User: The target is the CRISPR type III-B/RAMP module-associated protein Cmr5, from Euryarchaeota.

Target sequence: MDKKGAVSAYQYGERAKSELIIASQLITVLSGLKDAERTGGRKIVLQCLESVRIELQFALRATNNSEFQKSIDNLNHAISLVESSDFDQSVKSIGSAITHATTVAMLAWQELEKHEFV

Starting antibody Fv, numbered sequentially along each chain: VH: EVTLKESGPALVKPTQTLTLTCTFSGFSLSSNFESVGWIRQPPGKALEWLANIWSYDFKVYNPSLKNRLTISKDTSKNQVVLTMTNMDPVDTATYYCARLRLTDDDVWGQGTMVTVSS VL: DIQMTQSPSSLSASVGDRVTITCLASEDISSFLAWYQQKPGKAPKLLIYAASKLASGVPSRFSGSGSGTDYTLTISSLQPEDFATYYCQQTDTLSYTFGGGTKVEIK

Model: All structures and binding changes here come from a computed prediction of each variant's interface, not from measurement.

User: Could changing heavy phenylalanine 33 to glutamate give the binder a tighter predicted hold on the target?

Model: No, the predicted hold is far looser. In the starting design, our reference, heavy Phe33 in CDR-H1 rests against the target's Tyr10, Thr102, Ala105, Met106 and Trp109. With glutamate, no reliable bound arrangement emerges. Putting a negative charge in place of a ring on this largely nonpolar patch is probably costly. The reference keeps phenylalanine.

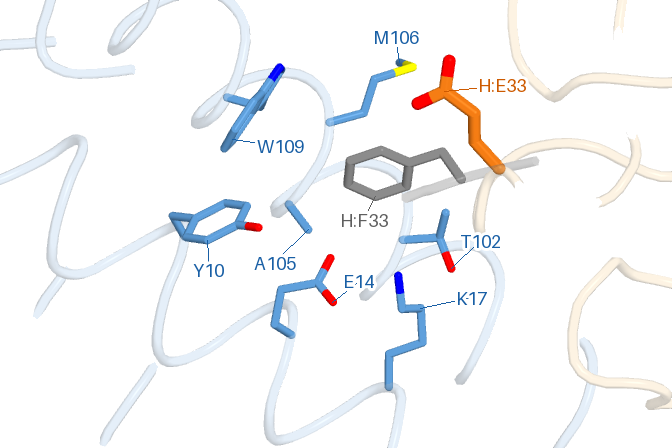
Heavy phenylalanine 33 (gray) to glutamate (orange), with target residues in blue, including Tyr10, Met106 and Trp109. Only one of the repeated predictions is pictured each time, with dashes for its possible hydrogen bonds; the text counts only contacts that most of the models share.

User: Identify the impact of heavy phenylalanine 33 to arginine on predicted binding strength.

Model: Predicted binding strength decreases sharply, and the mutant cannot be placed on the target with confidence. Arginine is long enough to reach the patch around the target's Met106 and Trp109, but its flexible, charged side chain is likely a poor substitute for the ring. Neither charge seems to suit the site, and the reference stands.

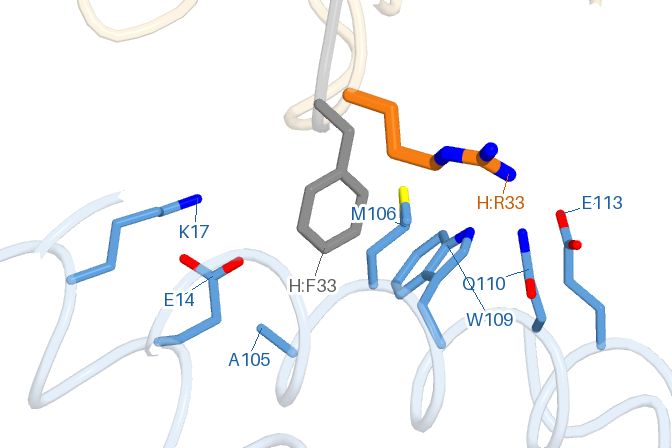
Heavy phenylalanine 33 to arginine, overlaid on the reference pose, near target Glu14, Lys17, Met106 and Trp109.

User: Give a verdict on heavy phenylalanine 33 to asparagine: tighter, looser, or the same predicted binding?

Model: Far looser, the prediction says, again without a dependable pose. Asparagine is neutral, so charge alone cannot explain the losses here. A small polar amide presumably cannot cover the nonpolar surface that the ring does. Phenylalanine stays.

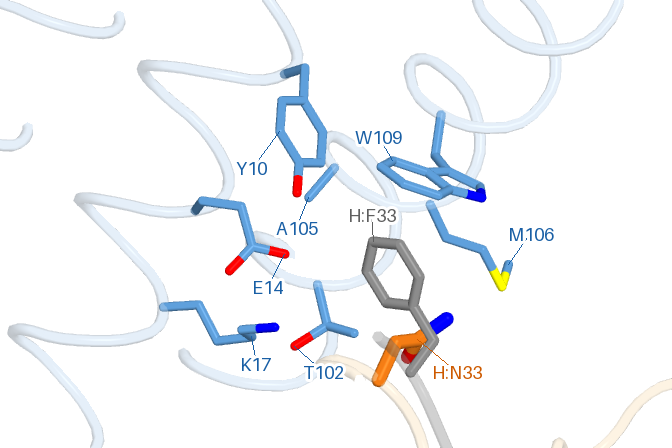
Heavy phenylalanine 33 to asparagine, overlaid on the reference pose, near target Tyr10, Ala105, Met106 and Trp109.

User: Could light glutamate 27 to tyrosine tighten the modelled hold?

Model: No, the modelled hold stays similar. Light Glu27 in CDR-L1 forms a salt bridge with the target's Lys92, whereas tyrosine only grazes the target's Asn74 and Ser93. The salt bridge therefore appears to contribute little, as is common for charge pairs that water can reach. The replacement is not carried forward.

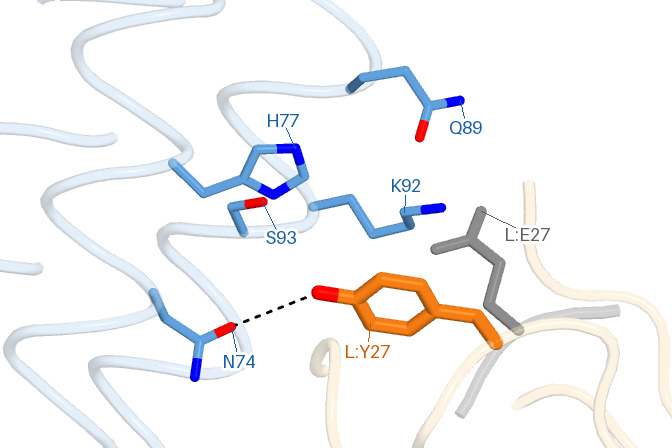
Light glutamate 27 to tyrosine, with target Asn74, Lys92 and Ser93.

User: What impact does light threonine 93 to glutamine have on computed binding strength?

Model: Computed binding strength falls steeply. Light Thr93 in CDR-L3 lies against the target's Lys92, and the glutamine mutant has no trustworthy placement. Both side chains are polar, so the cause may be glutamine's extra length or an altered loop shape, though the contacts do not settle it. The reference is unchanged.

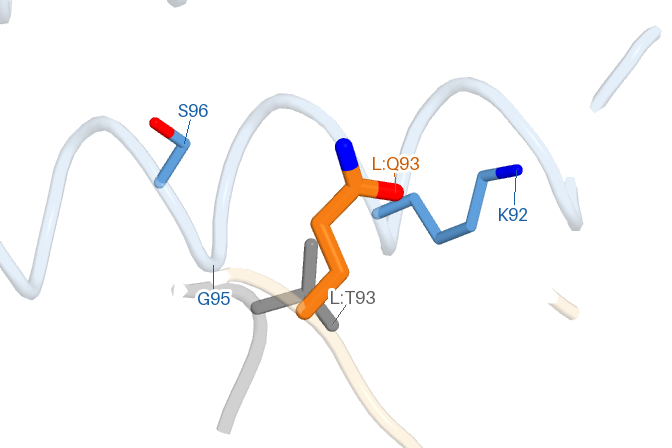
Light threonine 93 to glutamine, overlaid on the reference pose, beside target Lys92, Gly95 and Ser96.

User: Is light phenylalanine 32 to histidine predicted to bind tighter, looser, or the same?

Model: Looser, as predicted against the reference. Light Phe32 in CDR-L1 sits against the target's Thr99 and His100. Histidine instead touches and hydrogen-bonds to target Glu67, and the binder shifts. Light Ser30 gains a hydrogen bond to target Lys70, but heavy Phe58 leaves target Ile21, light Glu27 loses its salt bridge, and light Asp92 loses its hydrogen bond to target Ser96. The new polar contacts apparently do not repay those losses, so the replacement is dropped.

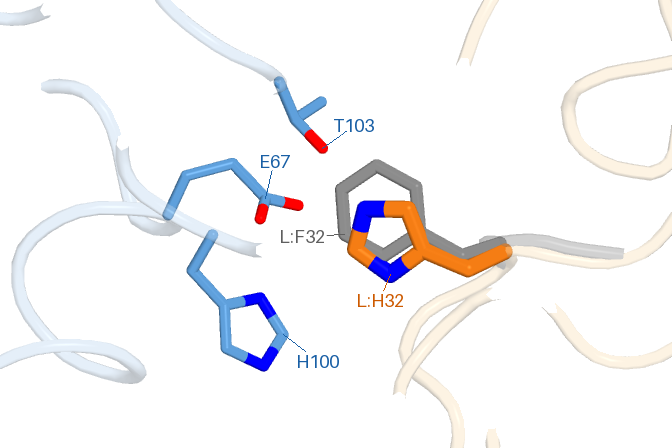
Light phenylalanine 32 to histidine, with the reference overlaid on the new pose, near target Glu67, His100 and Thr103.

User: Could heavy threonine 103 to methionine give a tighter hold in the prediction?

Model: Yes, a tighter hold is predicted. This CDR-H3 position touches the target's Met106 both before and after, so no new partner explains the gain. A longer, more hydrophobic side chain plausibly fits against that methionine better than threonine does. This mutant becomes the reference.

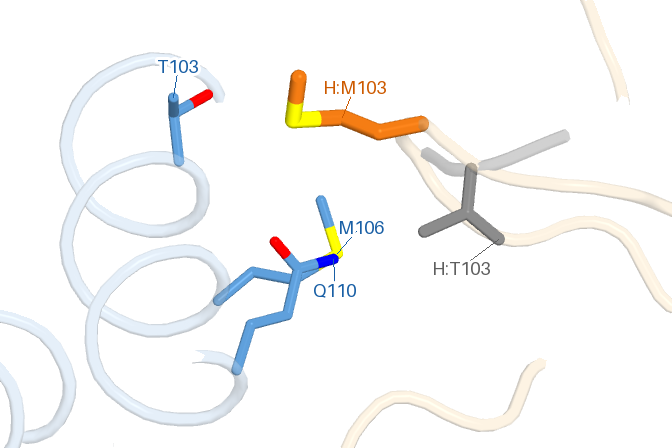
Heavy threonine 103 to methionine, with the target's Thr103, Met106 and Gln110.

User: Identify the effect of light threonine 93 to valine on expected binding strength.

Model: Expected binding strength decreases greatly. Threonine's contact with target Lys92 gives way to a complex too uncertain to interpret. Valine has nearly the same shape, with a methyl in place of the hydroxyl, which suggests that the hydroxyl matters, perhaps by supporting the loop. No hydrogen bond from it to the target is seen. Threonine remains.

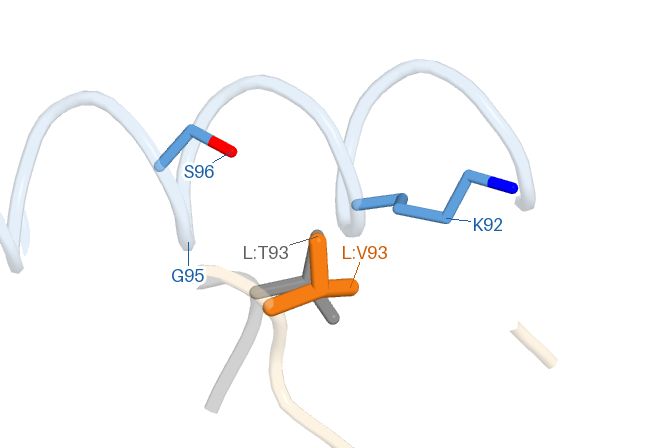
Light threonine 93 to valine, beside target Lys92, Gly95 and Ser96.

User: What is the computed verdict on light leucine 94 to valine: tighter, looser, or the same?

Model: Computed binding is looser. Light Leu94 in CDR-L3 rests on the target's Gly95. Valine touches target Lys92, Gly95 and Ser96, with a backbone hydrogen bond to Ser96, but the binder moves. Heavy Asn32 trades its hydrogen bond to target Tyr10 for bonds to Glu14 and Lys17, and heavy Pro63 meets target Lys92. Meanwhile light Glu27 loses its salt bridge and light Phe32 leaves target Thr99. Leucine's reach may keep the binder better seated, and the reference retains it.

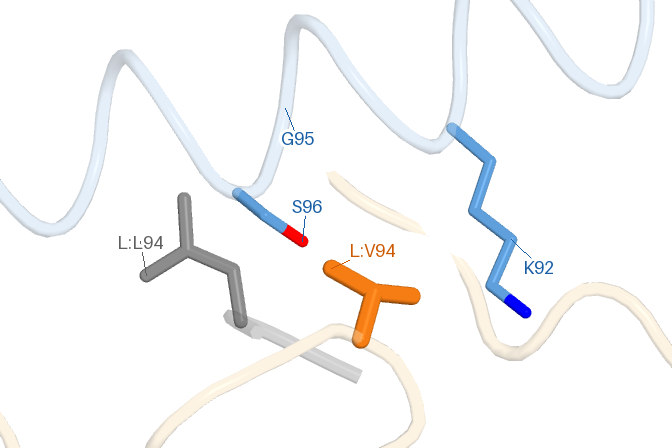
Light leucine 94 to valine, with the reference overlaid on the new pose, near target Lys92, Gly95 and Ser96.

User: Could heavy phenylalanine 58 to leucine strengthen the predicted hold?

Model: Yes, the predicted hold is tighter. Both side chains at this CDR-H2 position contact the target's Ile21, and with leucine, heavy Asn32 gains a hydrogen bond to target Glu14. The smaller residue may preserve the nonpolar contact while letting neighbouring loops settle. This mutant, which also carries heavy Met103, is the new reference.

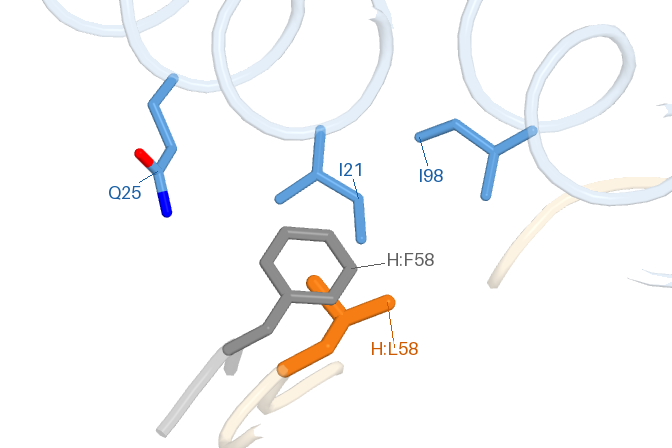
Heavy phenylalanine 58 to leucine, with target Ile21, Gln25 and Ile98.

User: How does light aspartate 92 to leucine affect modelled binding strength?

Model: Modelled binding strength drops sharply. Light Asp92 in CDR-L3 touches and hydrogen-bonds to the target's Ser96, and has a backbone hydrogen bond with target Thr99. The leucine mutant finds no convincing position. Its side chain cannot form hydrogen bonds, so the replacement probably removes a polar anchor. Aspartate is kept.

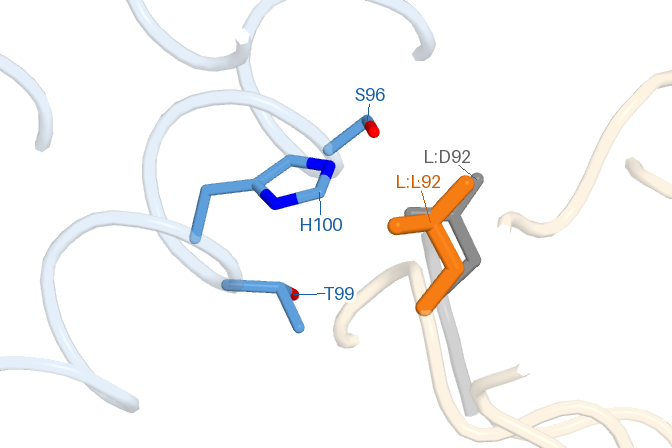
Light aspartate 92 to leucine, overlaid on the reference pose, near target Ser96, Thr99 and His100.

User: Give a verdict on light phenylalanine 32 to tyrosine: tighter, looser, or the same in the prediction?

Model: Tighter in the prediction. The ring still lies against the target's Thr99 and His100, and the added hydroxyl hydrogen-bonds to the target's Glu67 and Thr103. Light Asp92 gains a hydrogen bond to target His100 while packing less against Ser96, and heavy Asn32 loses its bond to target Glu14. Unlike histidine, tyrosine reaches Glu67 without giving up the ring's original contacts, which likely explains the benefit. It joins the reference.

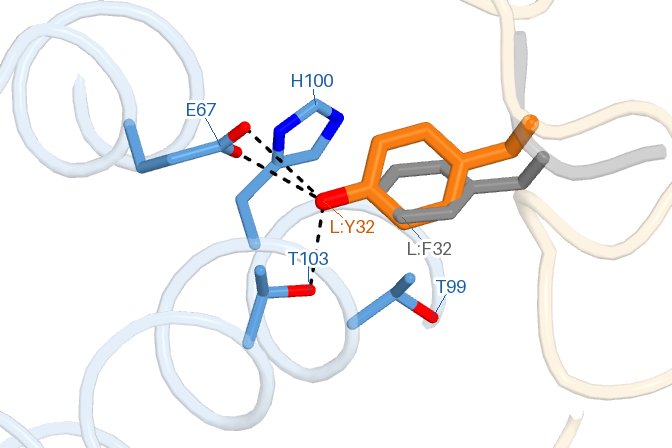
Light phenylalanine 32 to tyrosine, with target Glu67, Thr99, His100 and Thr103.

User: Could heavy phenylalanine 33 to leucine make the computed hold tighter?

Model: No, the computed hold is much looser. Leucine keeps the target's Ala105, Met106 and Trp109 as partners and adds Lys17, but loses Tyr10 and Thr102. Heavy Asn32 regains its bond to target Glu14 and comes away from Trp109. Hydrophobicity alone seems insufficient without a broad ring to span the patch. The reference keeps phenylalanine.

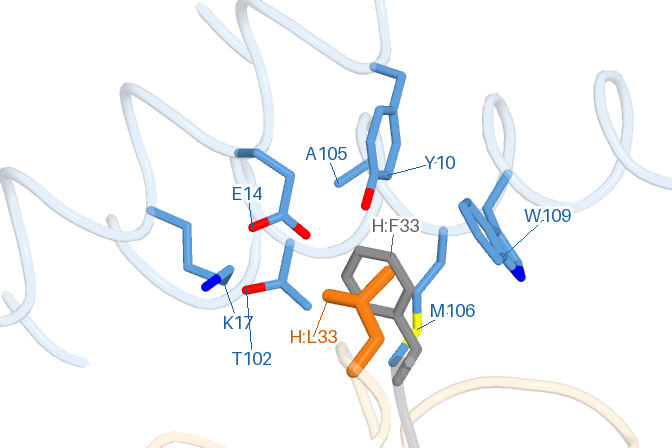
Heavy phenylalanine 33 to leucine, among target Tyr10, Lys17, Thr102, Met106 and Trp109.

User: Identify the impact of light threonine 93 to lysine on predicted binding strength.

Model: Predicted binding strength decreases greatly, leaving no reliable pose. Threonine touches the target's Lys92, so a lysine here could be repelled. Yet neutral glutamine and valine also fare badly, which points more broadly to a need for threonine's small size and hydroxyl together. The reference stands.

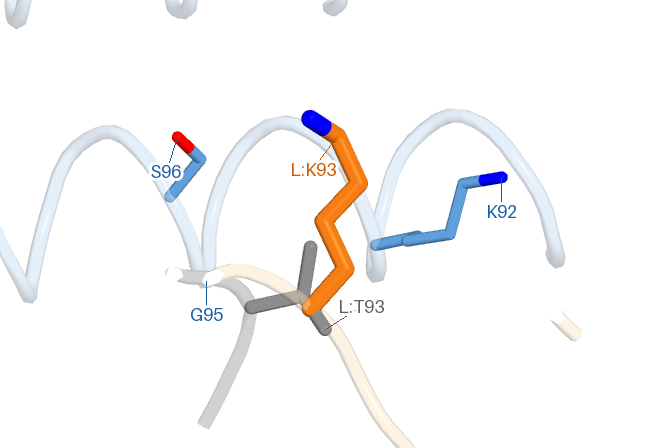
Light threonine 93 to lysine, overlaid on the reference pose, beside target Lys92, Gly95 and Ser96.

User: For light tyrosine 32 to proline, is expected binding tighter, looser, or the same?

Model: It is expected to be far looser, and the mutant's placement is uncertain. Proline has neither the aromatic ring that meets target Thr99 and His100 nor the hydroxyl that reaches target Glu67 and Thr103. Its constrained backbone may also distort CDR-L1. Tyrosine stays.

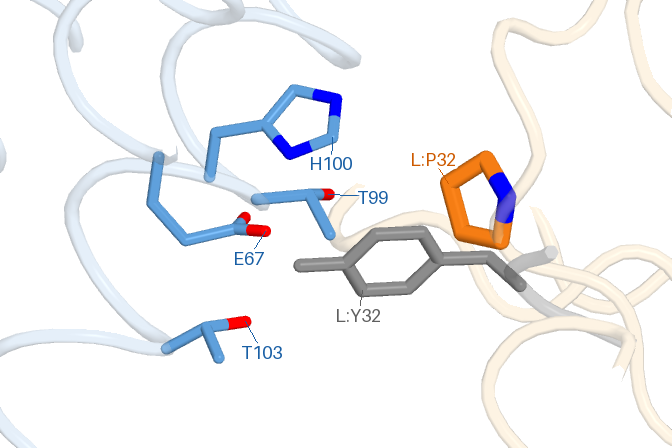
Light tyrosine 32 to proline, with target Glu67, Thr99, His100 and Thr103.

User: Could heavy phenylalanine 33 to tyrosine give a tighter modelled hold?

Model: No, the modelled hold stays similar. Tyrosine preserves all of phenylalanine's contacts and also touches and hydrogen-bonds to the target's Glu14. This supports the idea that the aromatic ring is what matters, while the new bond may only offset the cost of taking the hydroxyl out of water. The reference is unchanged.

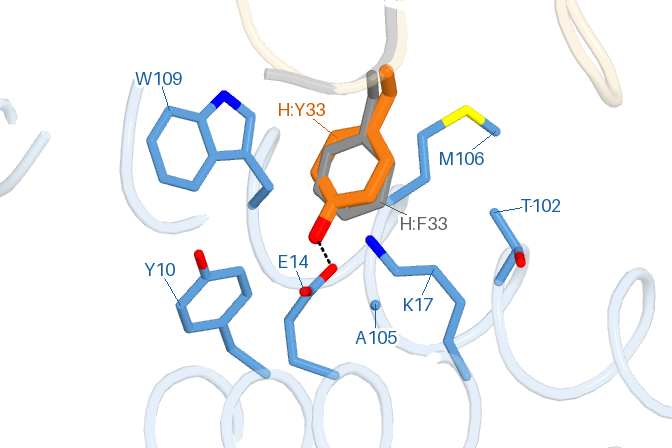
Heavy phenylalanine 33 to tyrosine, among target Tyr10, Glu14, Met106 and Trp109.

User: Which design ranks best overall?

Model: The best combines heavy threonine 103 to methionine, heavy phenylalanine 58 to leucine and light phenylalanine 32 to tyrosine. It is predicted to bind far better than the start, with a confidently modelled interface.

Its sequence is: VH: EVTLKESGPALVKPTQTLTLTCTFSGFSLSSNFESVGWIRQPPGKALEWLANIWSYDLKVYNPSLKNRLTISKDTSKNQVVLTMTNMDPVDTATYYCARLRLMDDDVWGQGTMVTVSS VL: DIQMTQSPSSLSASVGDRVTITCLASEDISSYLAWYQQKPGKAPKLLIYAASKLASGVPSRFSGSGSGTDYTLTISSLQPEDFATYYCQQTDTLSYTFGGGTKVEIK

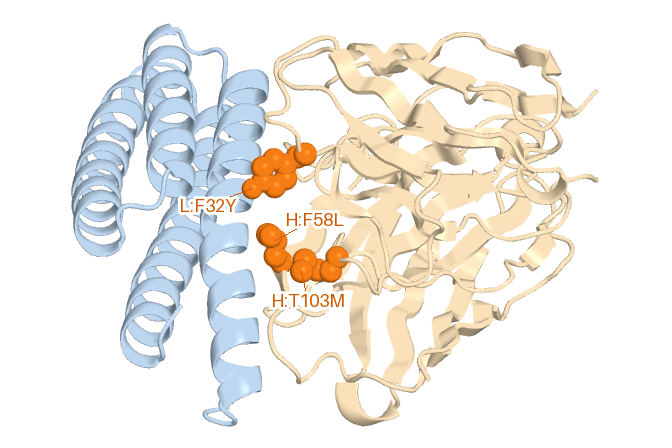
The whole final complex, with the target pale blue, the binder pale orange and the side chains that differ from the start as orange spheres.

User: What does this target want from a binder?

Model: The predictions favor nonpolar contact between the heavy chain and the target's helices. That means phenylalanine or tyrosine at heavy 33, spanning the patch around target Tyr10, Met106 and Trp109. They prefer leucine at heavy 58 against target Ile21, and methionine at heavy 103, which in the final design meets target Met106, Leu107 and Gln110.

On the light chain, they favor packing combined with hydrogen bonds: Tyr32 reaching target Glu67 and Thr103, and Asp92 engaging target Ser96 and His100, with light Thr93 and Leu94 retained. Light Glu27's salt bridge appears dispensable.

They disfavor charged or nonaromatic residues at heavy 33, histidine or proline at light 32, leucine at light 92, longer or hydroxyl-free side chains at light 93, and shortening light 94 to valine. New contacts are favored when the existing ring packing and the binder's seating survive.